# Fitting a minibinder to a DNA repair methyltransferase

A tryptophan, flanked by an arginine and a glycine, sits in a loop of methylated-DNA--[protein]-cysteine S-methyltransferase from Pseudomonadota. That loop and its neighbors form the site for a 65-residue minibinder. Every structure and outcome here is a computer prediction, not a measurement.

Target: MPMPPAPPVQARWIATGHPEVTVSWGWCASPVGPMLLAWIGRELVFLGFKGILSRDYAVAELRSQWPSAPLQEQAQEASRWRALVFAHNCVEPLAVCLYGSPFQLRVWQALGHIAPGTRISYGQLATRMGAPGAARAVGSAIGANPLSWLLPCHRVIRANGQLGQYRWGSRIKAQLLAAEDLACSH

Starting binder: MDIEEILDELLKEAKEKGRAILTKDGYTFRVTMYRDPDNDRPQEVVVAIKTPDGDFETLDEFYLF

The two are predicted to dock like this:
């Protein structure tokens, strides 16, 4: 079954630090393997994939981003979030909240403007942001993207056309791009 | 020990030493971590595998926080 396109997001962008509140989390299925989600209230704050390493590794990545927050597993609510992430016809944008440095937030906002079925280079993204010559710093911020798939870091590739690295592995990056190509081909 | 456990352990060692290698059942697994001197950035990780009669081939690449 073809993967539906990612829903649009309604994002809050927070540069004032991570709150010390309980973060809910859980695993669910995805077309590219197990997906790890975290949320606060009604806003997603993390989306990642298992990749080639263990589930414990991916959970440790989540914990490293929320070192001062209690984490509470809620597997059934993760399944409800999964349904929203892969909904066939999204009527409402998915509520998300991103915490990062001012530069990270600028990069992540710029990611949101890359259309499905397209790719741009790290240098092209840096130029679009008004920061030509910052391709290395842009690449670092892209790797820190807390909301994989929804903020389309998988659409940023090397100038020579090679995929480059992806936080959850370049194989998953290839699968996401192929799924978008299929959906965009009609 | 399965492949995920091997790779998890190699990653732990690579975080300290930059690179870790383990040979099991004729296959050699290598995890290399490329460090940023300021440590404020995601670090690049390359996972490679070598068959008994082959050279190292990249199995996957990812960023680590």
């Amino acid at each position: 079954m073809p993967m539906p396109p990612a829903p649009p997001v309604q994002a809050r962008w927070i540069a004032t630090g991570h709150p010390e509140v309980t973060v809910s989390w859980g695993w669910c299925a995805s077309p590219v393997g197990p997906m790890l989600l975290a949320w606060i209230g009604r806003e997603l704050v993390f989306l990642g994939f298992k990749g080639i390493l263990s589930r414990d590794y991916a959970v440790a990545e989540l914990r490293s981003q929320w070192p001062s927050a209690p984490l509470q597993e809620q597997a059934q609510e993760a399944s409800r979030w999964r349904a929203l992430v892969f909904a066939h016809n999204c009527v409402e944008p998915l509520a998300v909240c991103l915490y990062g440095s001012p530069f990270q937030l600028r990069v992540w906002q710029a990611l949101g403007h890359i259309a499905p079925g397209t790719r741009i280079s790290y240098g092209q993204l840096a130029t679009r942001m008004g920061a030509p010559g910052a391709a290395r710093a842009v690449g670092s911020a892209i790797g820190a993207n807390p909301l994989s798939w929804l903020l389309p870091c998988h659409r940023v590739i090397r100038a020579n056309g090679q995929l480059g690295q992806y936080r959850w592995g370049s194989r998953i990056k290839a699968q996401l791009l192929a799924a978008e190509d299929l959906a965009c081909s009609h | 020990m399965d492949i995920e456990e091997i790779l998890d352990e190699l990653l732990k060692e690579a975080k300290e030493k930059g690179r870790a290698i383990l040979t099991k059942d004729g296959y050699t697994f290598r995890v290399t971590m490329y460090r940023d001197p300021d440590n404020d950035r995601p670090q690049e990780v390359v996972v490679a595998i070598k068959t008994p009669d082959g050279d190292f081939e990249t199995l996957d690449e990812f960023y680590l926080f």

The starting binder, which the model cannot place reliably, is the first running best. Mutations are always in the binder.

## Serine in place of Glu61

What does a small, neutral side chain do in strand 4?

Result: The candidate ranks about level and is dropped. Neither version has a reliable placement, so there are no contacts to compare.

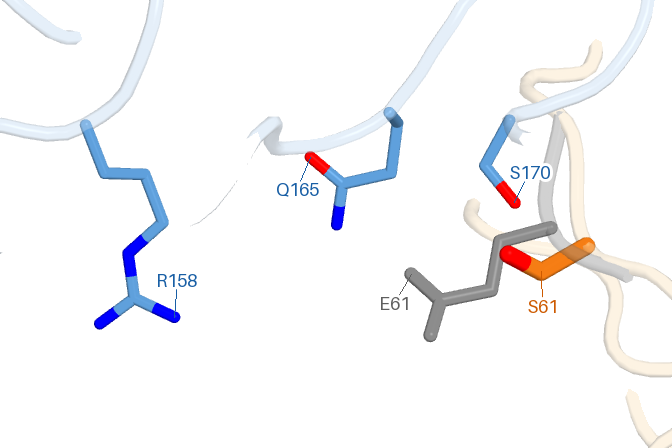
Serine replacing Glu61 near the target's Arg158, Gln165 and Ser170, with old side chains gray, new ones orange and target residues blue. The close-ups each come from a single predicted structure, whose polar contacts are dashed; some don't hold up in repeat predictions, and the text doesn't count them.

## Methionine in place of Leu59, lysine in place of Asp60

How does strand 4 take a flexible side chain and a reversed charge?

Result: It ranks lower, and the start remains the running best. The placement is still uncertain, so contacts cannot say why.

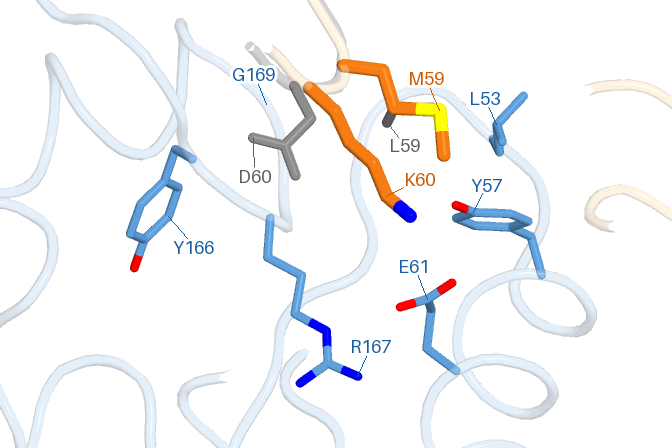
Met59 and Lys60 near the target's Leu53, Tyr166 and Arg167, with the old binder overlaid on the new pose.

## Leucine in place of Phe62, glutamine in place of Tyr63

What happens when strand 4 gives up two aromatic rings?

Result: The modelled interaction gets stronger, and both mutations stay. A credible pose appears, with Leu62 against the target's Leu53. Gln63 lies along the target's Gly143, Gln165 and Tyr166, hydrogen bonds to Gly139's backbone, and pairs backbones with Tyr166. This comparison cannot divide the credit.

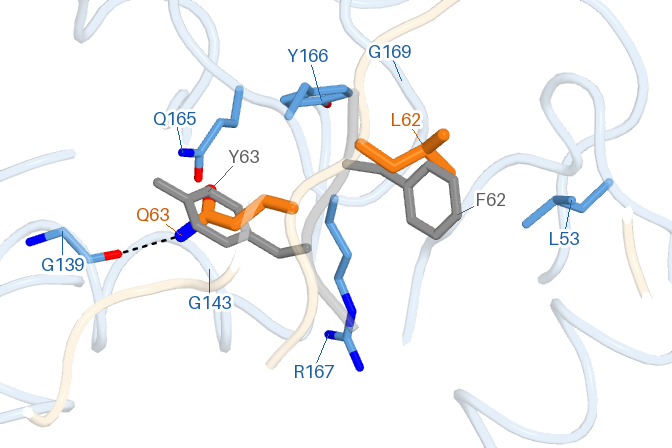
Leu62 and Gln63 among the target's Leu53, Gly139, Gly143, Gln165 and Tyr166.

## Tyrosine in place of Glu44

How does a ring compare with an acid in strand 3?

Result: Tyr44 ranks higher and joins the running best. It gives up a salt bridge to the target's Arg158 but still rests against Gln165, which gains a hydrogen bond from binder Glu61. Binder Arg41 also stops crowding the like-charged target Arg136. These shifts may outweigh the lost bridge.

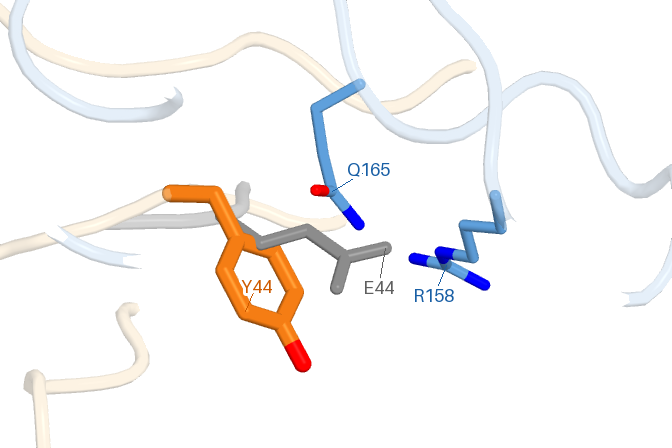
Tyrosine replacing Glu44 beside the target's Arg158 and Gln165.

## Tyrosine in place of Gln63

What if this strand 4 position returns to its original residue?

Result: The modelled interaction gets weaker, so Gln63 stays. Tyrosine reaches the target's Tyr122 and Arg167 but loses the hydrogen bond to Gly139. Binder Leu62 leaves target Leu53, and binder Glu61 loses a bond to target Ser170, suggesting the ring displaces the strand.

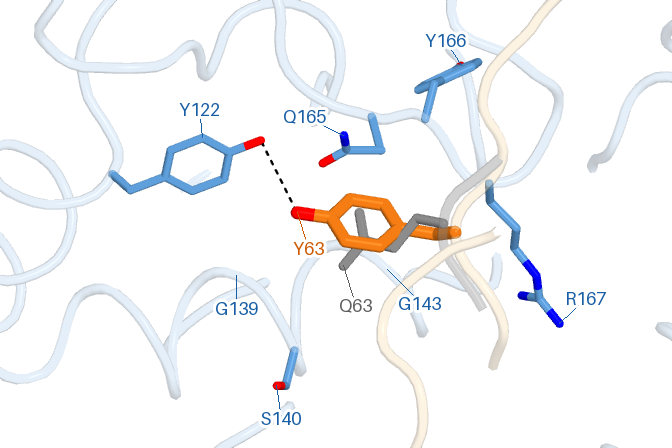
Tyrosine replacing Gln63 near the target's Tyr122, Gly139, Tyr166 and Arg167.

## Isoleucine in place of Gln63

And a branched hydrocarbon in the same spot?

Result: This candidate ranks lower and is dropped. Isoleucine keeps the packing and backbone pairing, but cannot hydrogen bond to the target's Gly139, and binder Asp38 loses its salt bridge to target Arg136. Both replacements lose the Gly139 bond, so glutamine's amide probably matters.

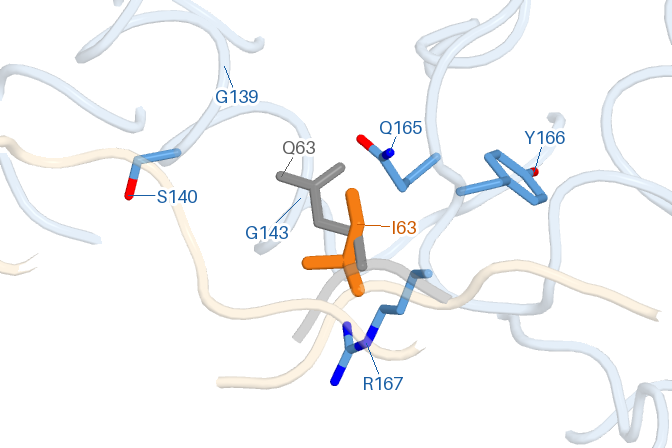
Isoleucine replacing Gln63 beside the target's Gly139, Gly143 and Tyr166.

## Proline in place of Glu4

What does a rigid residue do near the start of helix 1?

Result: Predicted binding strengthens, and Pro4 is carried forward. It touches the target's Leu53 and Ser54, as glutamate did, without the salt bridge to Lys50. Contacts do not explain the gain, though proline often suits a helix's first turn.

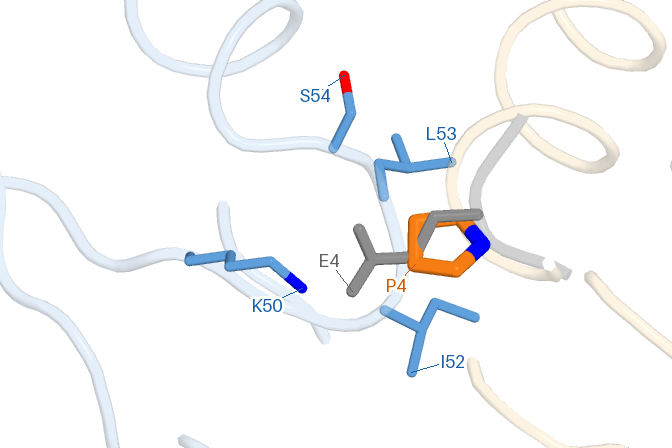
Proline replacing Glu4 near the target's Lys50, Leu53 and Ser54.

## Lysine in place of Leu7, aspartate in place of Glu61

How do a new charge in helix 1 and a shorter acid in strand 4 fare?

Result: The pair ranks far lower and is discarded. Lys7 loses leucine's contact with the target's Ile52, while Asp61 bonds to Ser170 but no longer to Gln165. The helix seems to slip: binder Pro4 and Asp8 lose target Ser54 as Ile3 and Glu5 find new partners. Either mutation could be responsible.

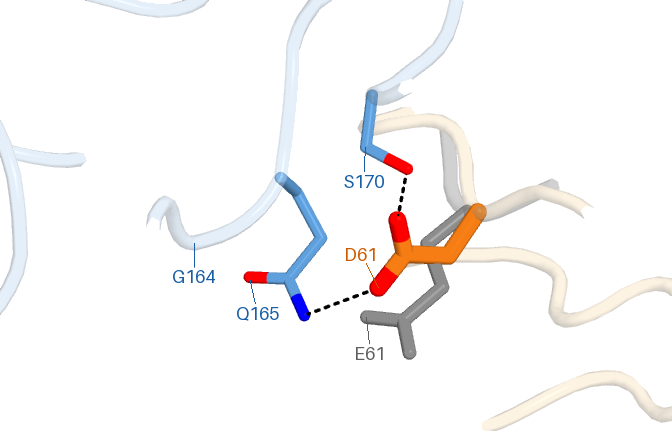
Aspartate replacing Glu61 beside the target's Gln165 and Ser170.

## Tyrosine in place of Phe29

Does an added hydroxyl in strand 2 matter?

Result: The ranking hardly moves, and Phe29 stays. Neither ring holds a steady contact with the target. Among small shifts elsewhere, binder Leu59 takes over from Val47 against the target's Ile52.

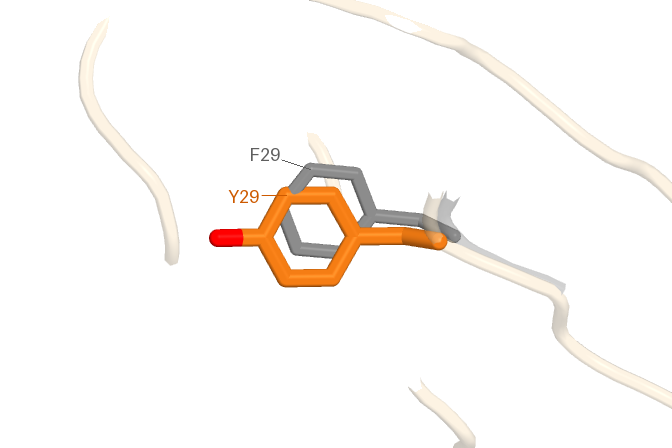
Tyrosine replacing Phe29, with no target residue close enough to show.

## Glycine in place of Asp8, glutamine in place of Arg41

What comes of removing charges from helix 1 and a loop?

Result: The modelled interaction gets much weaker, so neither is kept. Asp8 hydrogen bonds to both the backbone and side chain of the target's Ser54, whereas glycine only grazes Leu53. Position 41 has no steady contact either way, making helix-loosening Gly8 the likelier, though unproven, cause.

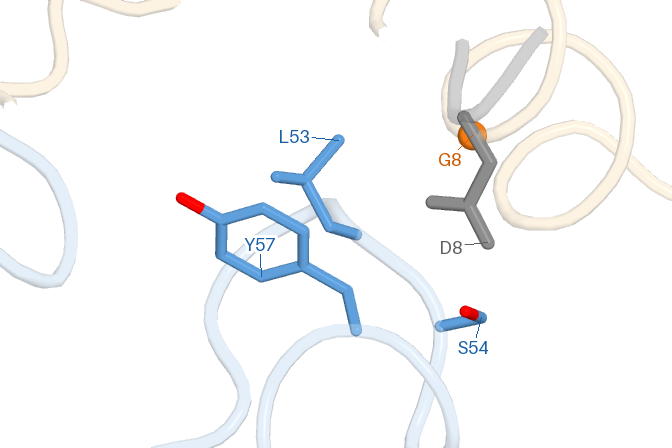
Glycine replacing Asp8 near the target's Leu53, Ser54 and Tyr57.

## Methionine in place of Leu7, arginine in place of Val47

How do longer side chains fare in helix 1 and strand 3?

Result: The candidate falls far down the ranking and is dropped. Both original residues nestle against the target's Ile52, and without them the pose becomes unreliable. A charge may suit this greasy patch poorly, but the mutations are not tested separately.

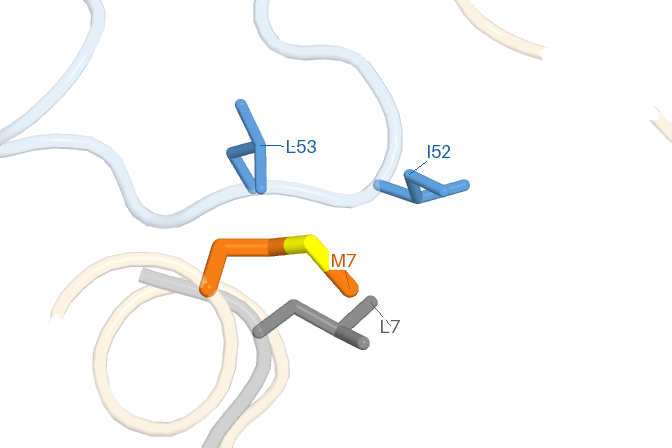
Methionine replacing Leu7 near the target's Ile52 and Leu53, with the candidate overlaid on the earlier pose.

## Leucine in place of Met33, serine in place of Phe65

What follows from changing strand 2 and the binder's last residue?

Result: This pair ranks higher and enters the running best. Phe65 lies against the target's Gly143, Ala144 and Arg167; Ser65 instead hydrogen bonds to the target's Glu61. Position 33 has no steady contact before or after, but could act through the fold, so the credit is shared.

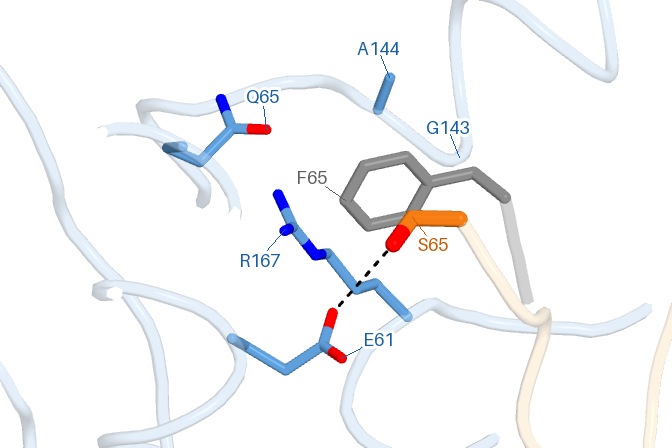
Serine replacing Phe65 near the target's Glu61, Gly143, Ala144 and Arg167.

## Glutamine in place of Asp60, threonine in place of Gln63

How does strand 4 respond to a different polar pair?

Result: Predicted binding weakens sharply, and both are rejected. The model can no longer settle on a pose. Asp60 hydrogen bonds to the target's Ser170 and the Arg171 backbone at a helix start, where acids are typically favored. Removing that charge may hurt, as may threonine's shorter reach toward target Gly139.

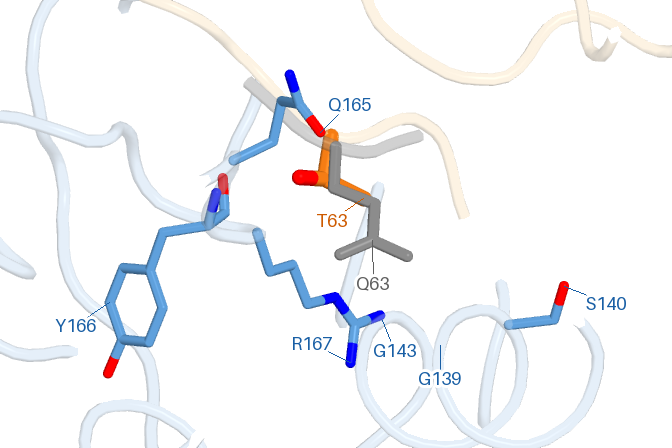
Threonine replacing Gln63 near the target's Gly139 and Tyr166, with the candidate overlaid on the earlier pose.

## Serine in place of Thr32

What is one methyl group worth in strand 2?

Result: Serine ranks lower, so Thr32 stays. Neither steadily touches the target, yet binder Gln63 loses its packing with target Tyr166. Threonine favors strands, so the effect may travel through the binder's sheet.

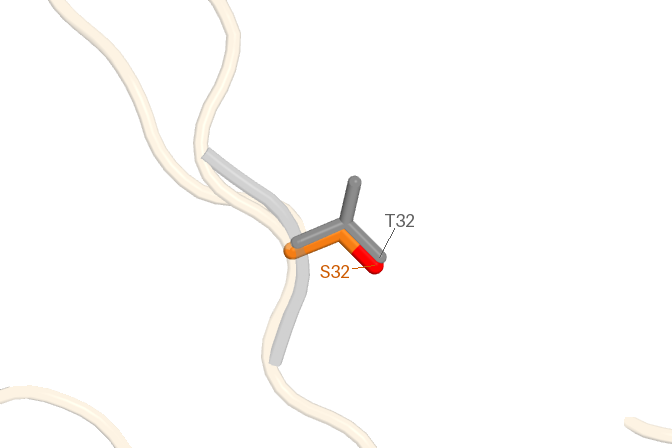
Serine replacing Thr32, with no target residue close enough to show.

## Asparagine in place of Lys17

Does a charge late in helix 1 matter?

Result: The modelled interaction is essentially unchanged, and Lys17 remains. Neither side chain has a lasting target contact.

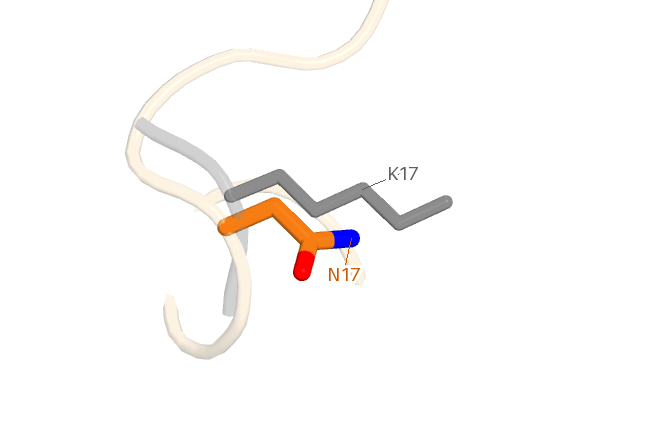
Asparagine replacing Lys17, with no target residue close enough to show.

## Asparagine in place of Lys17, proline in place of Asp40

What if that mutation comes with a stiffer loop?

Result: The candidate ranks about the same and is not adopted. Unlike aspartate, Pro40 meets the target's Tyr122 and Ala135, and binder Asp36 gains a salt bridge to target Arg158. However, binder Asp36 and Asp38 lose their bridges to target Arg136, and Leu62 leaves target Trp168. The trades apparently cancel.

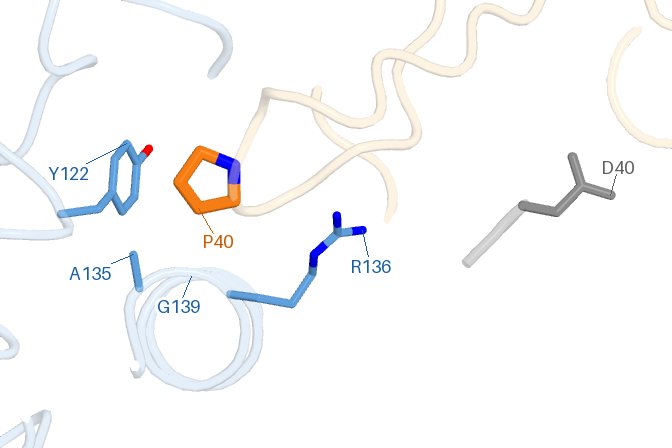
Proline replacing Asp40 near the target's Tyr122, Ala135 and Arg136, with the old binder overlaid on the new pose.

## What this target wants

The best design carries Pro4, Leu33, Tyr44, Leu62, Gln63 and Ser65. It ranks far higher than the start, with a confidently predicted interface.

Final binder: MDIPEILDELLKEAKEKGRAILTKDGYTFRVTLYRDPDNDRPQYVVVAIKTPDGDFETLDELQLS

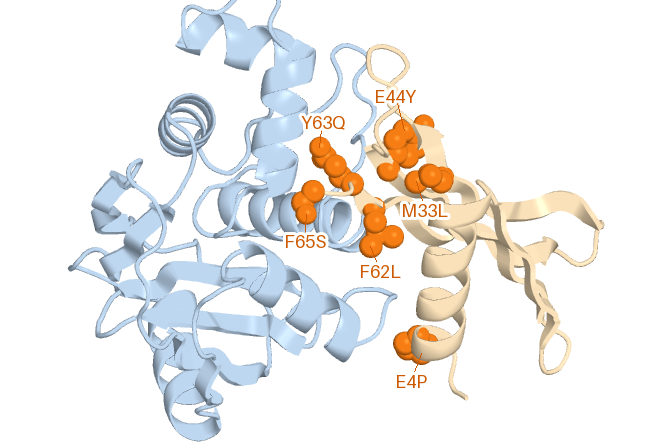
The final complex, with the target pale blue, the binder pale orange and mutated side chains as orange spheres.

The predictions favor a strand laid along the target from Gln165 to Arg171. That strand uses a short acid at 60 for the target's Ser170 and Arg171, glutamate at 61 for Gln165, leucine at 62 for Leu53 and Trp168, and glutamine at 63 for Gly139. Tyrosine at 44 and a small polar residue at 65 flank it.

The models also favor hydrophobic residues at binder positions 7, 11 and 59 against the target's Ile52 and Tyr57, proline at 4 and aspartate at 8 beside Ser54, and acids at 36 and 38 facing Arg136.

They disfavor tyrosine or isoleucine at 63 and serine at 32. On the less certain evidence of paired mutations, also avoid charges at 7 or 47, glycine at 8, and losing the acid at 60.